Sequence changes in a nanobody modeled against a mycobacterial lipocalin-like protein

The nanobody covered a stretch of β-strands rich in hydrophobic residues, together with a helical segment and several acidic loops, on a lipocalin-like domain-containing protein from Mycobacteriaceae. All structures and binding effects reported here were predicted, and none was measured.

Target sequence: MPEAYALVMIHTAVIGVCEYRISTEEDVIEARWITADQVEEGCKICRGRATGDTSNGFPGDYHVKYFGAEDELVGDLDLHIEQLGDACRLTWRNRPDADSAPGEIAFEGIGFQTDGQSMVLTYWMTE

Starting nanobody sequence: EVQLVESGGGLVQPGGSLRLSCTASGMIRGFINMGWYRQAPGNQRELAATIYILGATEYADSVKGRFTISRDKNTVYLQMNSLKPEDTAVYYCHLKTRRGADYYVDYWGQGTQVTVSS

A model of the two together, with the target as the first chain:
Amino acid sequence: MPEAYALVMIHTAVIGVCEYRISTEEDVIEARWITADQVEEGCKICRGRATGDTSNGFPGDYHVKYFGAEDELVGDLDLHIEQLGDACRLTWRNRPDADSAPGEIAFEGIGFQTDGQSMVLTYWMTE
Amino acid sequence: EVQLVESGGGLVQPGGSLRLSCTASGMIRGFINMGWYRQAPGNQRELAATIYILGATEYADSVKGRFTISRDKNTVYLQMNSLKPEDTAVYYCHLKTRRGADYYVDYWGQGTQVTVSS
Repeated sequence: MPEAYALVMIHTAVIGVCEYRISTEEDVIEARWITADQVEEGCKICRGRATGDTSNGFPGDYHVKYFGAEDELVGDLDLHIEQLGDACRLTWRNRPDADSAPGEIAFEGIGFQTDGQSMVLTYWMTE
Repeated sequence: EVQLVESGGGLVQPGGSLRLSCTASGMIRGFINMGWYRQAPGNQRELAATIYILGATEYADSVKGRFTISRDKNTVYLQMNSLKPEDTAVYYCHLKTRRGADYYVDYWGQGTQVTVSS
């Protein structure tokens, strides 16, 4: 392909959108999320909750739990958020049964802050 | 229509290992979790292992530490190590989906026999 028209493809089984909002509860980020394959008539936004030091905003390390439409636990991950200029990069790692080493990356994402207390982002499952 | 294609069962000696795989063919919408249930003769079908849409896992107490479930796209794998005679069962691939607000659809494979015998 000509350099100016290069196509970048991400092959993923899971892709979605999420809103993070720093909670009034100390050191909590509330999440609202949905995957692309759940979007249809009658769909519902799902919830999540991250815990970690929010005193400096979103950048940092968090333990995050995601819940499905019936509040069943569907994700339990270690989240890293970094600020890269105007954008954030997010990395979610699996939590191993033992804390011998950091888990494998399960998801990656990018986002940006909307009003200092909230962030919109997209995420996708890595290979 | 979604179909589940299983492989990997067989006969193995105690202490051995097997790896099951299950691939969902067709368009999956509303994926919730995918994994295996198992049924030994005379027993009810029980969950062995499952993996959820965002990577959370659930295992029966009797297999924790020995079985590991993983997902690659529309395929799930069950690595079964340190197999015991009591793991002998038919293993059924299971996919749970949610359609619309409150409509759930479960898909089941045909089952694959795992036999652990000396």

Residues were numbered sequentially along each chain, not by an antibody scheme. Each variant was made from and compared with the working design, the best sequence up to that point.

Leucine 54 in the nanobody's second binding loop, CDR2, was changed to methionine. The leucine lay against target Trp33, Tyr66, Val74 and Phe107, with a backbone hydrogen bond to Val74. When the change was modeled, the complex was destabilized, and leucine stayed. Methionine kept these contacts and reached target Tyr123, but ordering its flexible chain may have cost more than that contact returned.

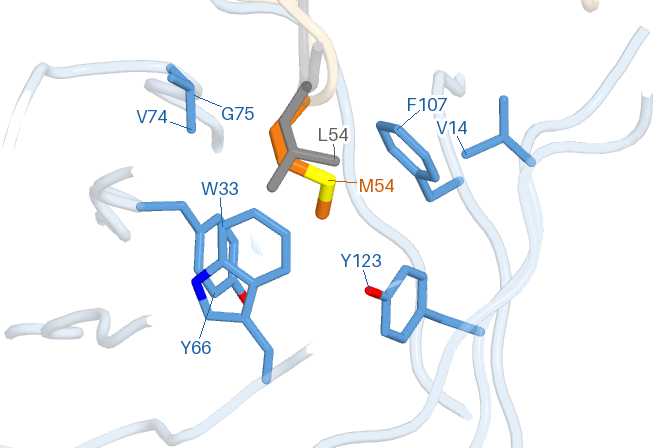
Leucine 54 (gray) to methionine (orange), with target residues including Trp33, Tyr66, Phe107 and Tyr123 in blue. Here and below, any dashes link polar atoms that lie close in one sampled model; only those that persist from model to model count as bonds in the text.

Alanine 56 in CDR2, which touched target Leu73, Val74 and Gly75 and paired with the Val74 backbone, was changed to tyrosine. The variant was scored as beneficial for predicted binding and became the working design. Tyrosine kept all but the Gly75 contact. Elsewhere, nanobody Tyr59 and Thr68 met target Asp99 and Ser100, and nanobody Arg99 formed a salt bridge with target Glu40, suggesting that the ring helped seat the wider interface.

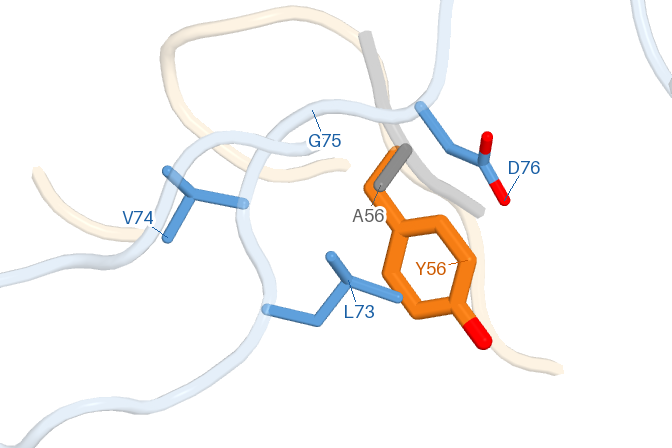
Alanine 56 to tyrosine, beside target Leu73, Val74 and Gly75.

In CDR1, glycine 30 was changed to arginine and isoleucine 32 to lysine. The glycine backbone hydrogen-bonded to target Asp37, while the isoleucine grazed target Glu72. The pair was judged destabilizing for predicted binding and was dropped. Arg30 and Lys32 formed salt bridges with target Glu40 and Glu72, but CDR3 lost its contacts with target Glu40 and Ala69. The new arginine probably competed with nanobody Arg99 for the same carboxylate.

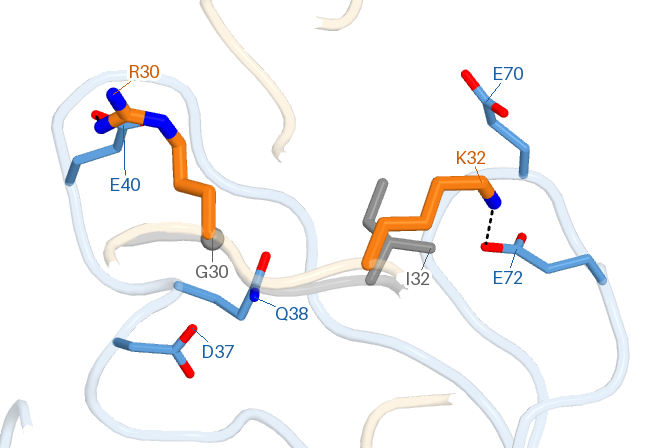
Glycine 30 to arginine and isoleucine 32 to lysine, with target Asp37, Glu40 and Glu72.

Isoleucine 53 to valine in CDR2 was combined with alanine 101 to histidine in CDR3. The isoleucine rested on target Val14 and Val74, and the alanine shared a backbone hydrogen bond with target Gly42. The modeled complex was stabilized, and both changes were carried forward. Valine kept both hydrophobic contacts with less bulk, whereas histidine only brushed Gly42. These contacts did not explain the gain or show which change supplied it.

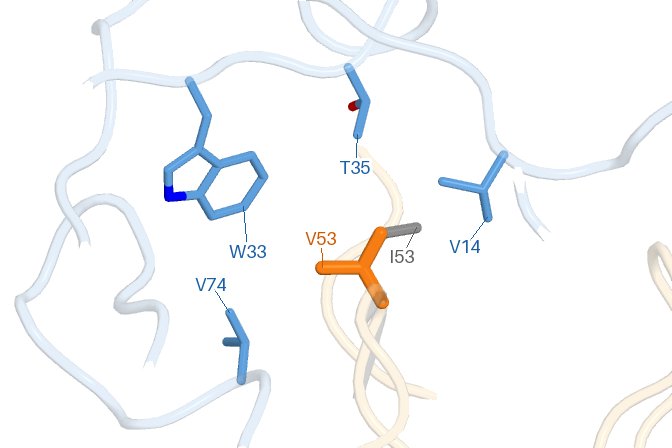
Isoleucine 53 to valine, with target Val14, Trp33, Thr35 and Val74.

Glycine 55 in CDR2, whose backbone bonded to that of target Val74, was changed to asparagine. The variant was scored as inconsequential for predicted binding, so glycine remained. Asparagine gave up the backbone bond for a hydrogen bond to target Asn94 and contact with Phe107, while the nanobody framework lost touch with target Ser100 and His11. Gains and losses plausibly canceled.

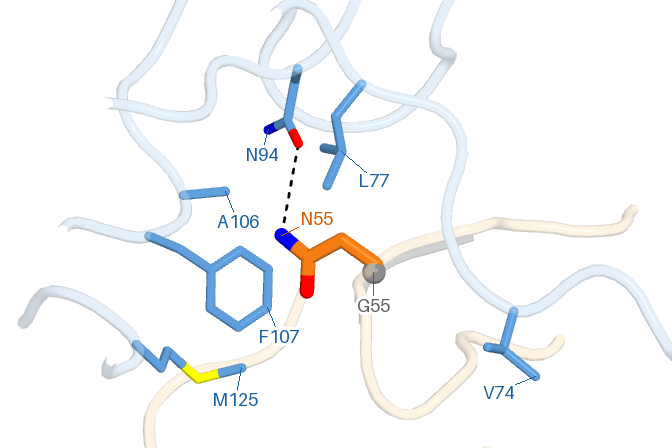
Glycine 55 to asparagine, near target Val74, Asn94 and Phe107.

Valine 53 to isoleucine, leucine 54 to alanine and tyrosine 104 to threonine were tried together. The valine and leucine sat on the hydrophobic patch around target Val74, and the CDR3 tyrosine lay against and hydrogen-bonded to target Glu70. The computed verdict was strongly destabilizing, and the variant was discarded. It could not be placed reliably on the target. Isoleucine 53 had been accommodated earlier, so shortening the other two side chains seemed the likelier cause.

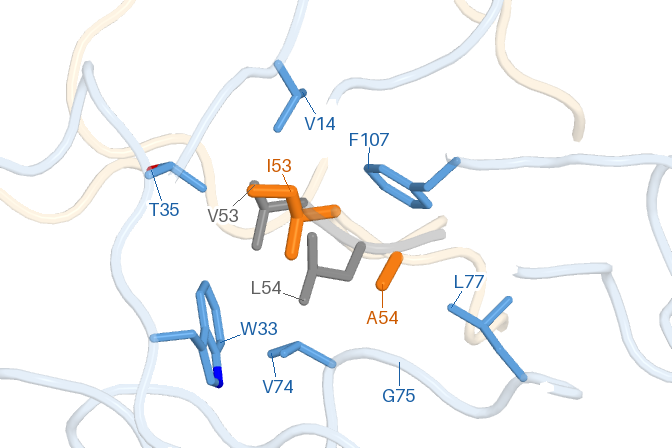
Leucine 54 to alanine and valine 53 to isoleucine, with target Val14, Trp33, Val74 and Phe107.

Phenylalanine 31 in CDR1 was changed to leucine and arginine 98 in CDR3 to glutamine. The phenylalanine backbone bonded to target Asp37, and the arginine leaned on target Ala69. When the pair was modeled, the complex was greatly destabilized, and neither change was kept. Both replacements made only glancing contact. Looser seating of both loops may have outweighed new contacts elsewhere with target Ser100 and Lys44.

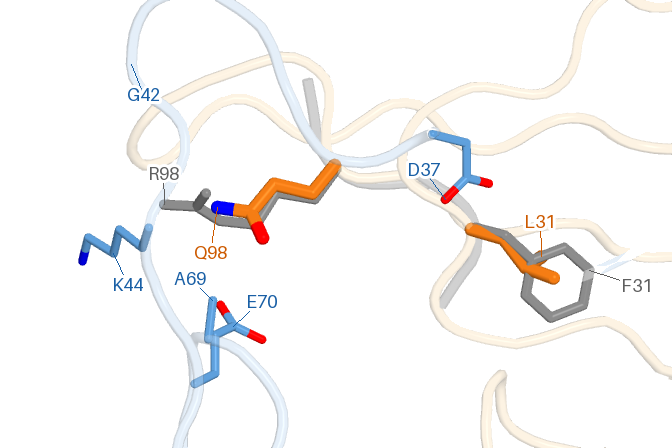
Arginine 98 to glutamine and phenylalanine 31 to leucine, with target Asp37, Ala69 and Glu70.

Arginine 29 to histidine in CDR1 was paired with valine 53 to leucine. The arginine hydrogen-bonded to the backbone of target Val39, and the valine touched target Val14 and Val74. The variant was scored as highly detrimental to predicted binding and was set aside. Histidine merely skimmed target Asp37, leucine moved onto target Trp33, and the salt bridge from nanobody Arg99 to target Glu40 disappeared. Shorter reach at position 29 and altered branching at 53 could each have contributed.

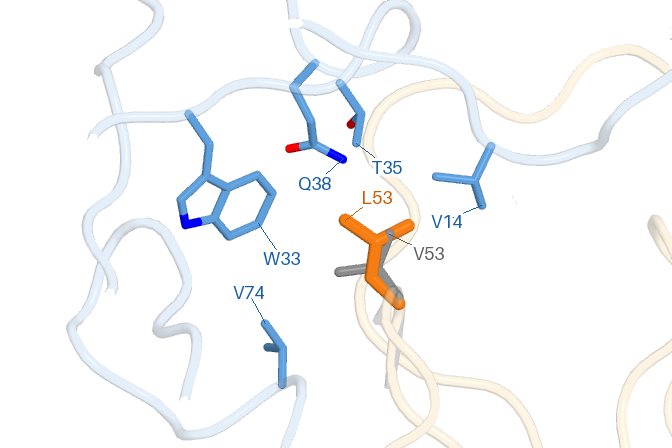
Valine 53 to leucine, with target Val14, Trp33 and Val74.

Another variant combined leucine 54 to phenylalanine, threonine 57 to lysine and aspartate 102 to glycine. The leucine occupied the target's aromatic patch, the CDR2 threonine scarcely reached target Asp99, and the CDR3 aspartate had no lasting partner. The set was judged stabilizing for predicted binding, and this variant became the working design. Phenylalanine kept leucine's contacts and added target Val14, Thr35 and Tyr123, suggesting that a rigid ring filled the patch more fully. Lys57 formed a salt bridge with target Asp99 and a hydrogen bond with Ser100, while Gly102 found no stable partner. Nanobody Gly55 and Ile69 lost their backbone bonds to the target. This variant alone could not apportion the gain.

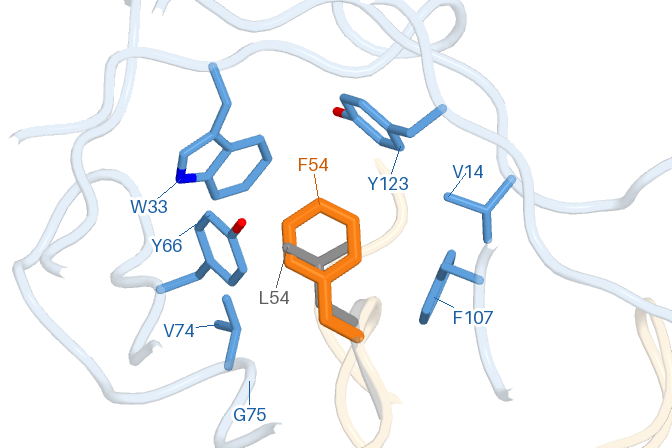
Leucine 54 to phenylalanine, among target Val14, Trp33, Tyr66, Phe107 and Tyr123.

In CDR2, tyrosine 52 was changed to serine and tyrosine 56 to phenylalanine. Both tyrosines touched target Val74, and the latter also bonded to its backbone and contacted target Leu73. In the model, the complex was destabilized, so both tyrosines stayed. Serine gained a hydrogen bond to the Val74 backbone, while phenylalanine lost its own and extended to target Asp76. Weaker backbone pairing or the missing ring at position 52 may have been responsible.

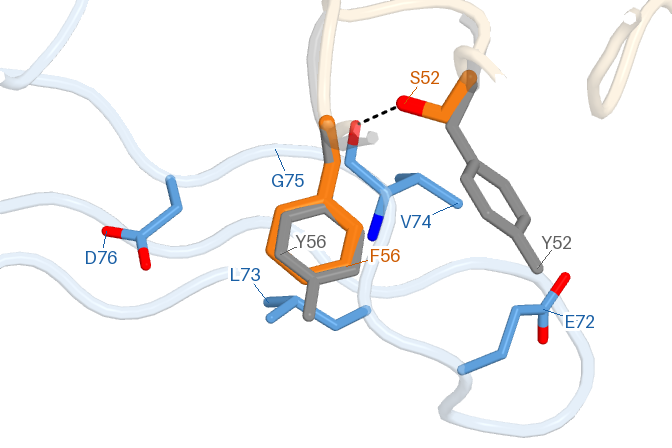
Tyrosine 56 to phenylalanine and tyrosine 52 to serine, along target Leu73, Val74 and Asp76.

Tyrosine 59 in CDR2, which rested against target Asp99 and hydrogen-bonded to it, was changed to phenylalanine. The predicted effect on binding was scored as negligible, and tyrosine was retained. The ring stayed in contact without the hydrogen bond, implying that the hydroxyl added little, perhaps because water could replace it.

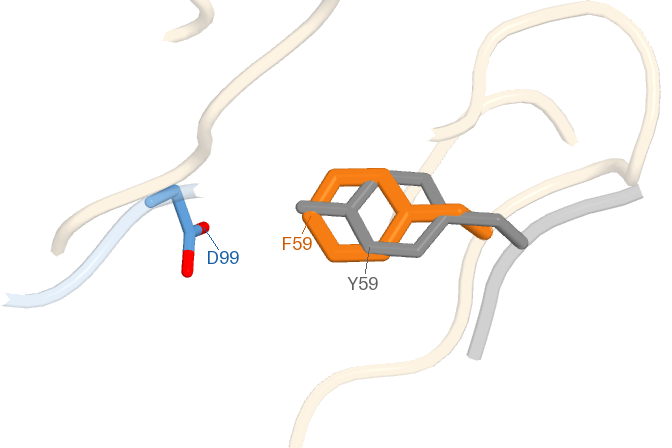
Tyrosine 59 to phenylalanine, beside target Asp99.

Arginine 29 was changed to lysine and phenylalanine 54 to tyrosine. The arginine bonded to the backbone of target Val39, and the phenylalanine spanned the aromatic patch. The verdict was strongly destabilizing for predicted binding, and the working design stood. Lysine lost the Val39 bond, and tyrosine hydrogen-bonded to target Tyr123 while its backbone pairing moved from target Val74 to Asp76. The nanobody shifted, and CDR1 lost backbone bonds to target Asp37. The added hydroxyl, the lost arginine bond or both may have pulled the loops out of register.

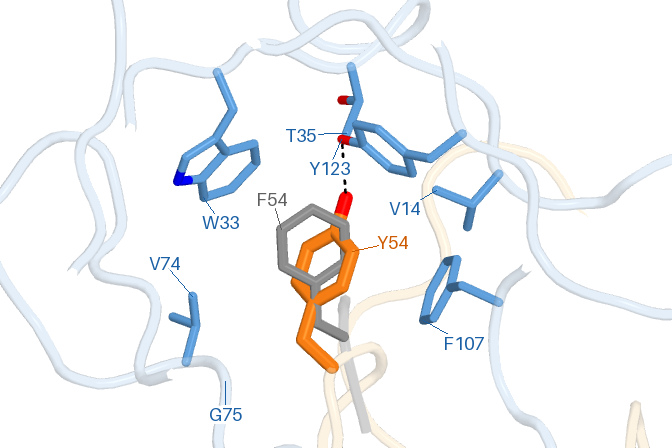
Phenylalanine 54 to tyrosine, with target Trp33, Val74, Phe107 and Tyr123.

Lysine 57, which bonded to target Asp99 and Ser100, was changed back to threonine. When this was modeled, the complex was about as stable as before, and lysine stayed. Threonine hardly reached Asp99, but nanobody Gly55 regained its backbone bond to target Val74, possibly in compensation. The earlier joint gain therefore probably came from Phe54 or Gly102, with the contacts pointing to Phe54.

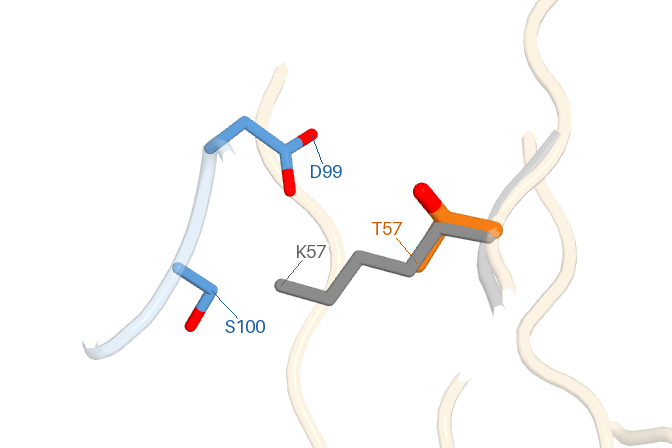
Lysine 57 to threonine, near target Asp99 and Ser100.

Glycine 30 to arginine, phenylalanine 54 to lysine and arginine 98 to lysine were introduced together. The old residues contacted target Asp37, the aromatic patch and Ala69, respectively. The variant was scored as severely detrimental to predicted binding and was rejected. No dependable bound arrangement emerged. Placing a charge in the hydrophobic patch was a likely penalty, although the other changes may have added to it.

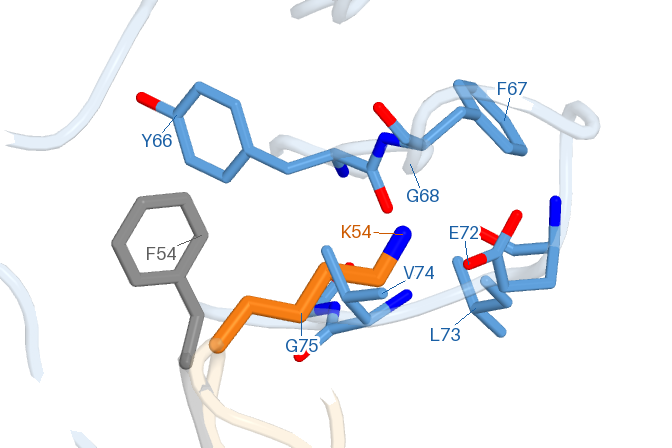
Phenylalanine 54 to lysine, overlaid on the working design's pose, with target Tyr66, Leu73 and Val74.

Arginine 99 in CDR3, which lay against target Glu40 and formed a salt bridge with it, was changed to tyrosine. The change was judged destabilizing for predicted binding and was not adopted. Tyrosine still touched Glu40 but could not pair with its charge, which probably explained part of the loss. The bonds from nanobody Arg29 to target Val39 and from nanobody Lys57 to target Asp99 also disappeared.

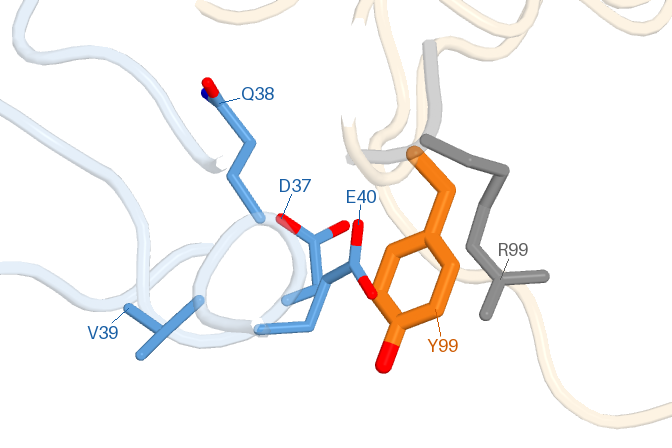
Arginine 99 to tyrosine, with target Asp37, Val39 and Glu40.

The best design overall carried isoleucine 53 to valine, leucine 54 to phenylalanine, alanine 56 to tyrosine, threonine 57 to lysine, alanine 101 to histidine and aspartate 102 to glycine. Its predicted binding was far better than that of the starting nanobody, and its interface was modeled with confidence.

Final nanobody sequence: EVQLVESGGGLVQPGGSLRLSCTASGMIRGFINMGWYRQAPGNQRELAATIYVFGYKEYADSVKGRFTISRDKNTVYLQMNSLKPEDTAVYYCHLKTRRGHGYYVDYWGQGTQVTVSS

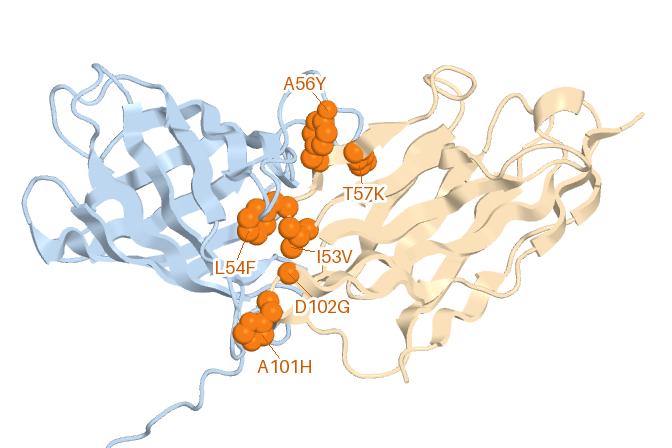
The final complex, with the target in pale blue, the nanobody in pale orange and side chains that differ from the start as orange spheres.

The predictions favored a binder with a large nonpolar side chain at position 54, best represented by phenylalanine, against target Trp33, Tyr66, Val74, Phe107 and Tyr123. Around it they favored a compact valine at 53, tyrosines at 52 and 56, and backbone pairing with target Val74. At the acidic edge, the preferred arrangement had nanobody Arg99 on target Glu40, Arg29 on the target Val39 backbone, and the Gly30 and Phe31 backbones on target Asp37. Nanobody Arg98 and Tyr104 covered target Ala69 and Glu70. Of these edge residues, only Arg99 was tested alone. The charge at binder position 57 and the hydroxyl at 59 appeared dispensable, and position 55 tolerated asparagine.

The predictions disfavored methionine at 54 and tyrosine at 99. On the less direct evidence of combined changes, they also disfavored small, charged or hydroxyl-bearing residues at 54, leucine at 53, replacement of arginine at 29 or 98, and added positive charges in CDR1 that gained salt bridges at the expense of existing contacts.